Student: The target is a bacterial globin: MQHRKLQGAGSRSLGSTPKQANSTTNAPLSYSFELAGGELAFHRLARRFYQGVARDETLRPMYPADLGESAHLLALFLIQFCGGPATYSQQKGHPRLRMRHLPFSIGQQERDSWVFHMNAALQSEIENAQAREFLSQYFERTATFMMNR

The starting design is a 92-residue minibinder: SNLSREELEAYAQELVEKLAAPHYSDEETVAILLDFAEEHGISDEDFKIIAVLVVGVFILGVDVFEALLEHFPGDEEFERDIKAAFASRRFQ

The two are predicted to dock like this:
Amino acid sequence: MQHRKLQGAGSRSLGSTPKQANSTTNAPLSYSFELAGGELAFHRLARRFYQGVARDETLRPMYPADLGESAHLLALFLIQFCGGPATYSQQKGHPRLRMRHLPFSIGQQERDSWVFHMNAALQSEIENAQAREFLSQYFERTATFMMNR
Amino acid sequence: SNLSREELEAYAQELVEKLAAPHYSDEETVAILLDFAEEHGISDEDFKIIAVLVVGVFILGVDVFEALLEHFPGDEEFERDIKAAFASRRFQ
């Protein structure tokens, strides 16, 4: 979920003429990136999350052997999603039909484990309470959306 | 499907480039995606394939995915494909 509930942003679905106040990056996204502590905070968040994944028997088999690369990619993704630098998009390859798709079986147990580790990482690495709340709600919605059983 | 594999991938790349800058709200992103299909005369079947390709390489918010699914209600294959593409970026 994007920033319907972002605290302190005040602006909403104005998408109109960014002009202006919340123009170039949509204030909620920009606000989330800086409020969370910028690039370093997201890298710490991702590393902490994957420390949890590494010890989780439910989640670990779903991830590749190199969780360091996974953590790096997750950080870049979240940085860009929250209004930071677009490094993730710059590193992704061109769209290819069915070249990188792996089927995932994600039920309630996987969803709950994912949310648990992400919330633990947020508590540990994101000091600002408003940023934690924004990200926690986003991660919960994201995890639920990914369920396919 | 009316479009070749290469044409589908080219449209997906064009959409990725259009969405990359500036950063759009979720509502603007949905409008861009749907208007693109109409502007290029892309069938619903081909557009669903293109959307899945874009999801595989571009960052979109969960509200965008929900809106796309609502636009094609009851399409279980599209829902599976979108969710798989979305999930692959979380388990990479």

Where do they meet?

Tutor: The structures and binding changes all come from a computational prediction of each variant, not from measurement. Binder helices 4 and 5 surround target Phe145, beside salt bridges to target Arg141. The binder's C-terminal end lies against a largely hydrophobic patch that includes target Phe77, Trp114 and Met146, while helices 1 and 3 meet the target loop from His94 to Leu97.

Student: What happens when binder Lys83 goes to His?

Tutor: Predicted affinity is far lower. In helix 5, Lys83 rests against target Phe145 and hydrogen-bonds to the backbone of target Met147. The shorter histidine may not reach that backbone, but the variant cannot be placed reliably, so its contacts are unknown. The starting design remains our reference, the best so far.

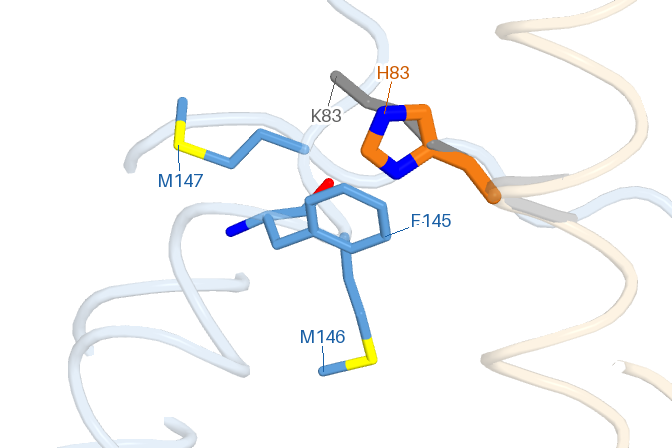
Lys83 to His, overlaid on the earlier pose, with the old side chain gray, the new one orange, and target Phe145, Met146 and Met147 blue. Dashes in these pictures mark polar contacts in a single prediction; the discussion ignores those that don't recur across predictions.

Student: And binder Val62 to Glu, in helix 4?

Tutor: This also gives far lower predicted affinity, and the reference stands. Valine lies against target Arg141 and Phe145, whereas the glutamate variant has no dependable placement. Putting a charge against the aromatic ring is plausibly costly, even with an arginine nearby.

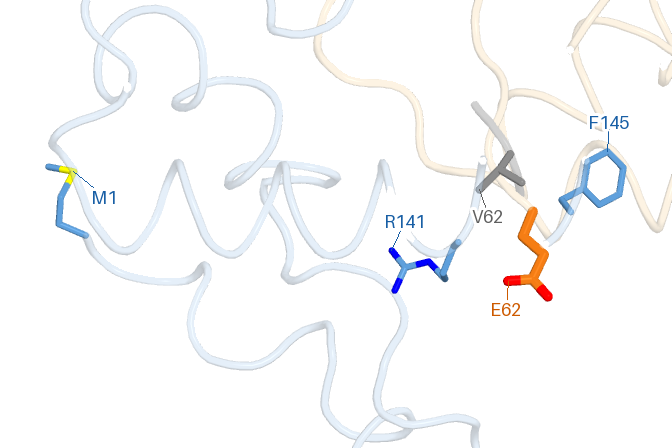
Val62 to Glu, with target Met1, Arg141 and Phe145.

Student: What about binder Arg90 to Phe, in helix 5?

Tutor: Predicted affinity is higher, and this becomes the reference. Arginine touches target Phe77, Thr142 and Met146 and hydrogen-bonds to Tyr138. In a shifted pose, phenylalanine keeps that packing and a backbone hydrogen bond to target Tyr63, trades the Tyr138 bond for packing, and adds target Leu74 and Trp114. Such a nonpolar pocket probably suits a ring better than a charge.

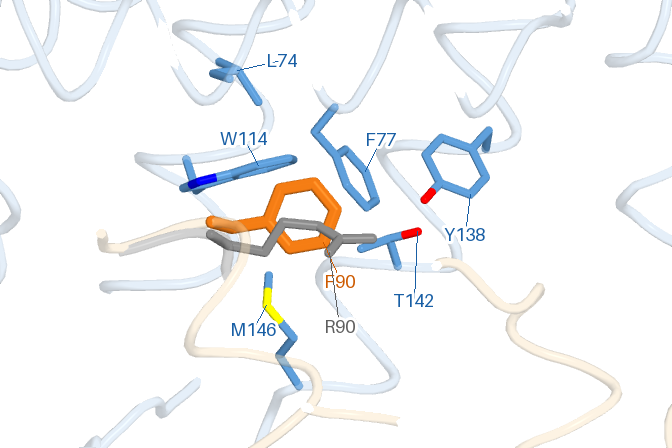
Arg90 to Phe, with target Leu74, Phe77, Trp114, Tyr138, Thr142 and Met146.

Student: How does binder Ala21 to Glu fare?

Tutor: It leaves predicted affinity about the same and is not kept. The pose shifts, but neither side chain at this loop position makes lasting contact with the target.

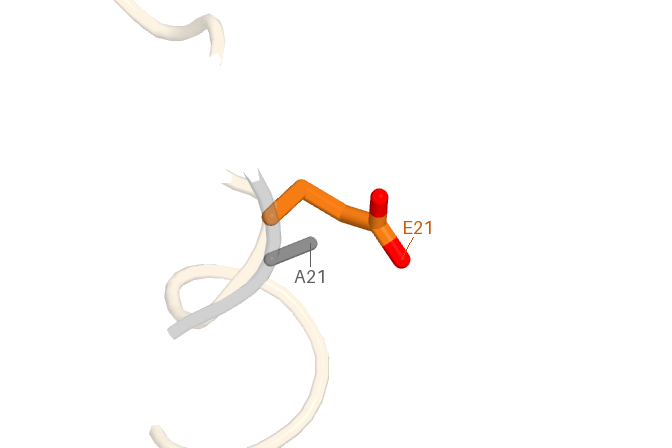
Ala21 to Glu, with no target residue near enough to draw.

Student: Suppose a trial combines binder Tyr24 to His and Phe58 to Val?

Tutor: Together they give higher predicted affinity, and both enter the reference. Both sit in loops, where Tyr24 grazes target Arg4 and Arg12, and Phe58 grazes target Ser89. Neither replacement holds a contact, and the pose shifts. The contacts don't explain the gain, and this trial alone cannot separate the edits.

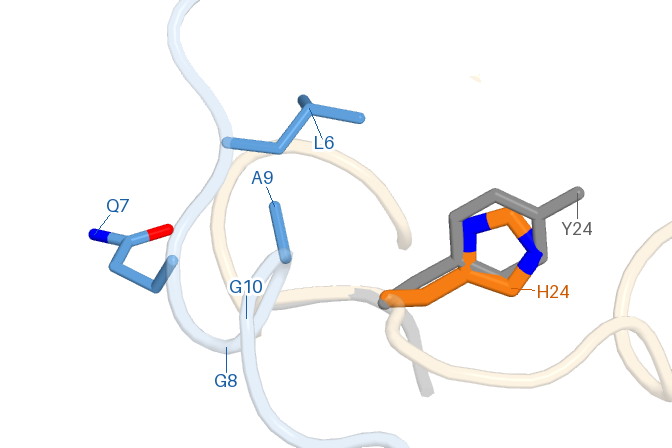
Tyr24 to His, with target Leu6, Gln7, Gly8, Ala9 and Gly10.

Student: What does binder Gln13 to Glu do in helix 1?

Tutor: Predicted affinity hardly moves, so Gln13 stays. Both side chains touch and hydrogen-bond to target His94, which may be why they are interchangeable. Glutamate loses contact with target Pro95. Elsewhere, binder Ser88 leaves target Phe104 and binder Gln92 loses its hydrogen bond to target Lys92, without evident cost.

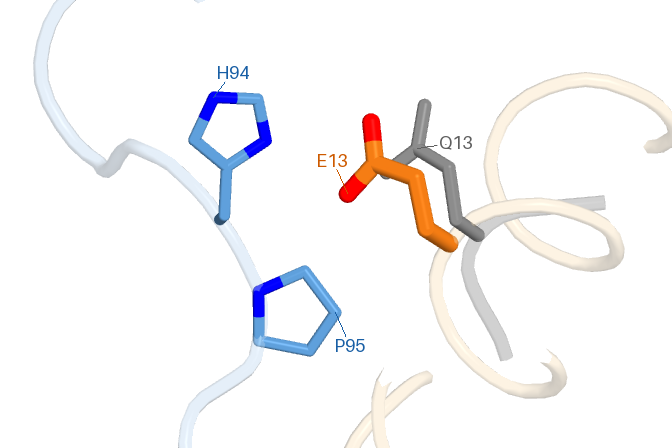
Gln13 to Glu, with target His94 and Pro95.

Student: And binder Leu69 to Met, in helix 4?

Tutor: Predicted affinity is similar, and the reference keeps leucine. Although the pose shifts, methionine leans on target Phe145 as leucine does. Either hydrophobic side chain seems able to cover this part of the ring.

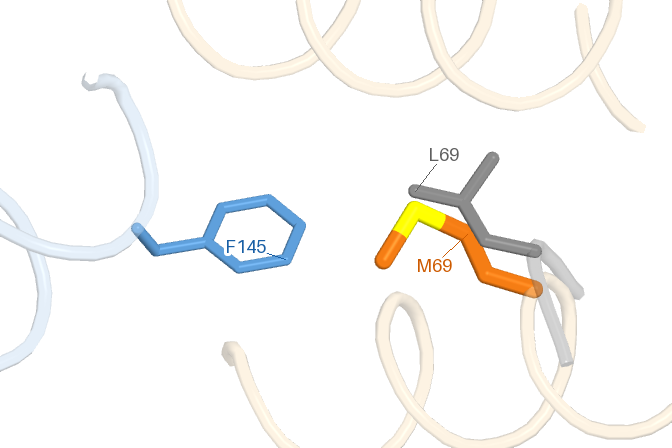
Leu69 to Met, with target Phe145.

Student: What comes of binder Ile59 to Pro?

Tutor: The result is higher predicted affinity and a new reference. Both residues sit in a loop against target Phe77, Gln80, Phe81 and Tyr88, but the pose changes. Binder Glu9 gains a salt bridge to target Arg96, binder His23 meets target Gly83, and the backbone of binder Val57 hydrogen-bonds to target Ser89. Meanwhile, binder Gln13 and Lys83 lose their hydrogen bonds to target His94 and Met147, and binder Ala87 leaves target Phe104. Proline restricts the backbone, so it may favor a loop shape that seats the binder better.

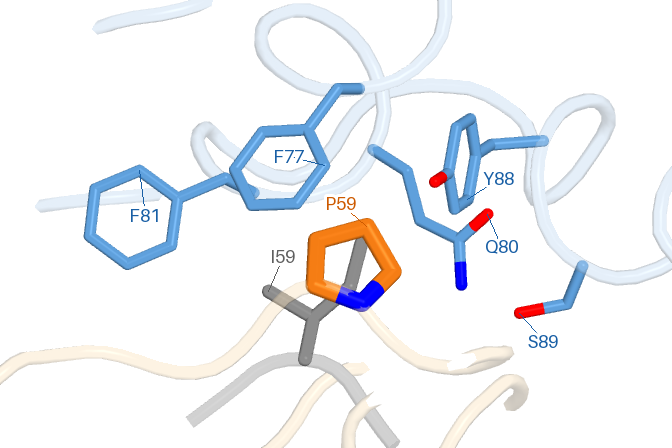
Ile59 to Pro, with target Phe77, Gln80, Phe81, Tyr88 and Ser89.

Student: How about binder Ala20 to Thr together with Phe90 to Tyr?

Tutor: The pair leaves predicted affinity essentially unchanged, and neither is kept. Binder position 20, in helix 1, only brushes target Gln80, Ala86 and Ser89 either way. Tyr90 retains the ring's other contacts but hydrogen-bonds to target Tyr138 instead of packing against it, suggesting that the pocket accepts either aromatic. Binder Arg5 and Gln13 gain hydrogen bonds to the target's Leu97 backbone and His94, while binder Arg89 loses its bond to target Tyr88.

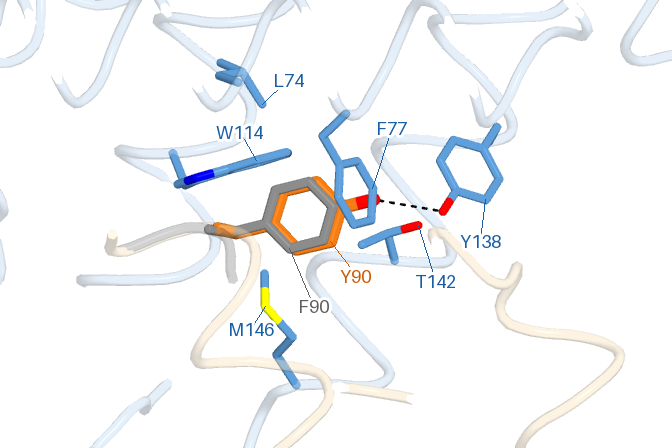
Phe90 to Tyr, with target Leu74, Phe77, Trp114, Tyr138, Thr142 and Met146.

Student: What if binder His24 goes back to Tyr?

Tutor: Predicted affinity stays level, and the reference retains histidine. Neither residue engages the target consistently. This points to Phe58 to Val as the likelier source of the earlier paired gain, though the reference has since acquired Pro59.

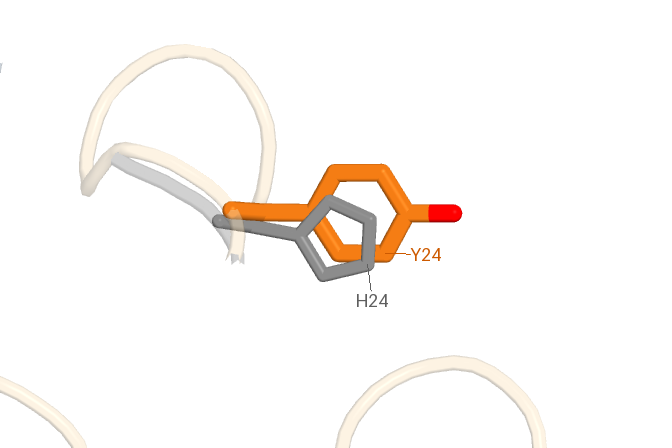
His24 to Tyr, with no target residue near enough to draw.

Student: And binder Glu66 to Asn, in helix 4?

Tutor: There is little change in predicted affinity, so Glu66 remains. Its salt bridge to target Arg141 gives way to glancing contact with Arg141 and Phe145. Binder Val62 also loses contact with that arginine, and binder Phe86 with target Met146. The bridge appears dispensable, perhaps because binder Asp63 also pairs with the arginine.

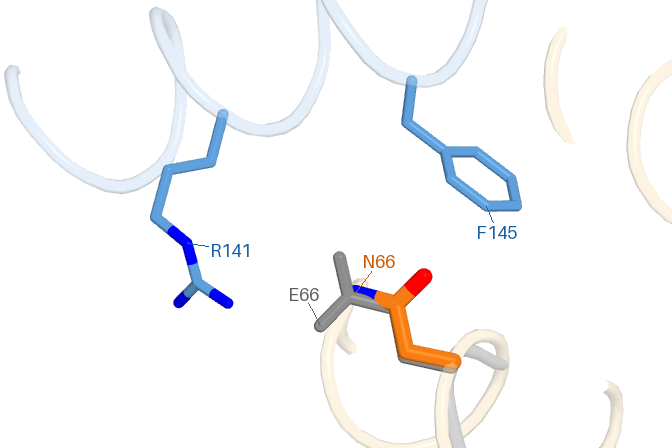
Glu66 to Asn, with target Arg141 and Phe145.

Student: What does binder Val62 to Glu do in the current reference?

Tutor: Predicted affinity is lower, and valine stays. Valine touches target Arg141, Thr142 and Phe145; glutamate keeps only Arg141, forming a salt bridge. Binder Asp63 and Glu66 lose their own bridges to that arginine, and binder Leu69 leaves target Phe145. The added charge seems to compete with its neighbors while sacrificing nonpolar contact, which could account for both trials of this edit.

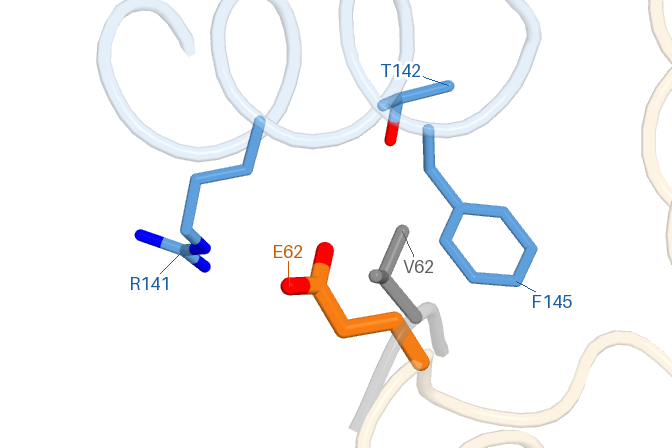
Val62 to Glu, with target Arg141, Thr142 and Phe145.

Student: What about binder Gln92 to Asn, at the C-terminus?

Tutor: That lowers predicted affinity, so the edit is dropped. Glutamine touches target Leu73 and hydrogen-bonds to target Tyr88 and Lys92. Asparagine preserves only the backbone hydrogen bond to target Ser70, although binder Gln13 regains its bond to target His94. With one methylene fewer, the amide probably falls short of its partners.

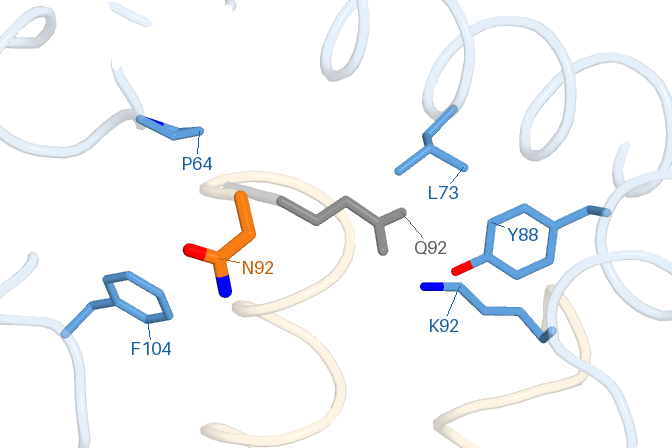
Gln92 to Asn, with target Pro64, Leu73, Tyr88, Lys92 and Phe104.

Student: How does binder Arg89 to His fare in helix 5?

Tutor: Predicted affinity is higher, making this the reference. Arginine touches target Phe77 and hydrogen-bonds to target Tyr88, but sits near the positive charges of target Lys92 and Arg98. Histidine keeps those contacts and also packs against Tyr88. Being mostly neutral, it likely eases the repulsion. Binder Leu60 gains a backbone hydrogen bond to target Tyr138, and binder Lys83 regains its bond to target Met147. Binder Val57, Val62 and Phe90 lose packing against target Lys92, Thr142 and Tyr138, respectively.

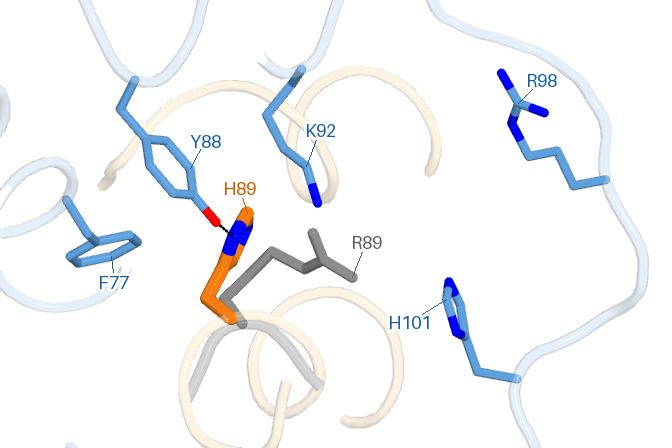
Arg89 to His, with target Phe77, Tyr88, Lys92, Arg98 and His101.

Student: And binder Ala20 to Val?

Tutor: Predicted affinity is much the same, so alanine stays. Both residues merely skim target Gln80, Ala86 and Ser89, and the extra bulk finds no firmer contact.

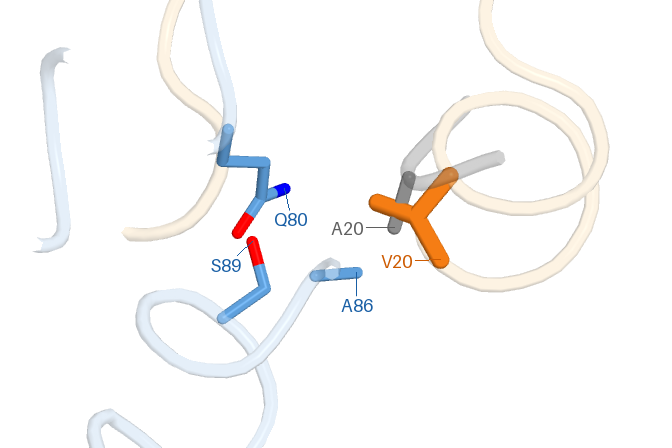
Ala20 to Val, with target Gln80, Ala86 and Ser89.

Student: Which design is best overall?

Tutor: The one carrying Tyr24 to His, Phe58 to Val, Ile59 to Pro, Arg89 to His and Arg90 to Phe. Its predicted affinity is far higher than the starting design's, and its interface is modelled with confidence.

Its sequence is: SNLSREELEAYAQELVEKLAAPHHSDEETVAILLDFAEEHGISDEDFKIIAVLVVGVVPLGVDVFEALLEHFPGDEEFERDIKAAFASHFFQ

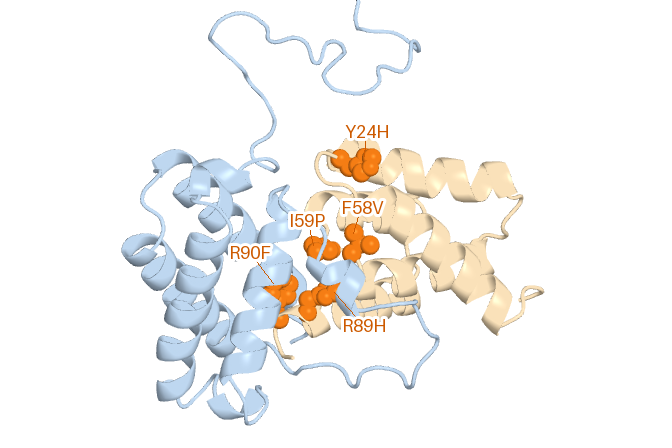
The whole final complex, with the target pale blue, the binder pale orange, and side chains that differ from the start as orange spheres.

Student: What does this target want from a binder?

Tutor: The predictions favor an aromatic ring at binder position 90, against target Leu74, Phe77 and Trp114, with histidine at 89 and proline at 59 meeting target Phe77 and Tyr88. They favor nonpolar cover for target Phe145, including valine at binder position 62 and leucine or methionine at 69. Binder Lys83 and Gln92 seem to need their length to reach hydrogen-bond partners. Binder Phe86 and Phe91 also pack broadly, though no trial tests them, while the edits at binder positions 13, 20, 21 and 66 matter little.

The predictions disfavor the shorter replacements at binder positions 83 and 92, and possibly a bulky ring at 58. They also argue against arginine in the nonpolar pocket at 90 or beside the target's positive charges at 89, and against glutamate at 62, even when it forms a salt bridge.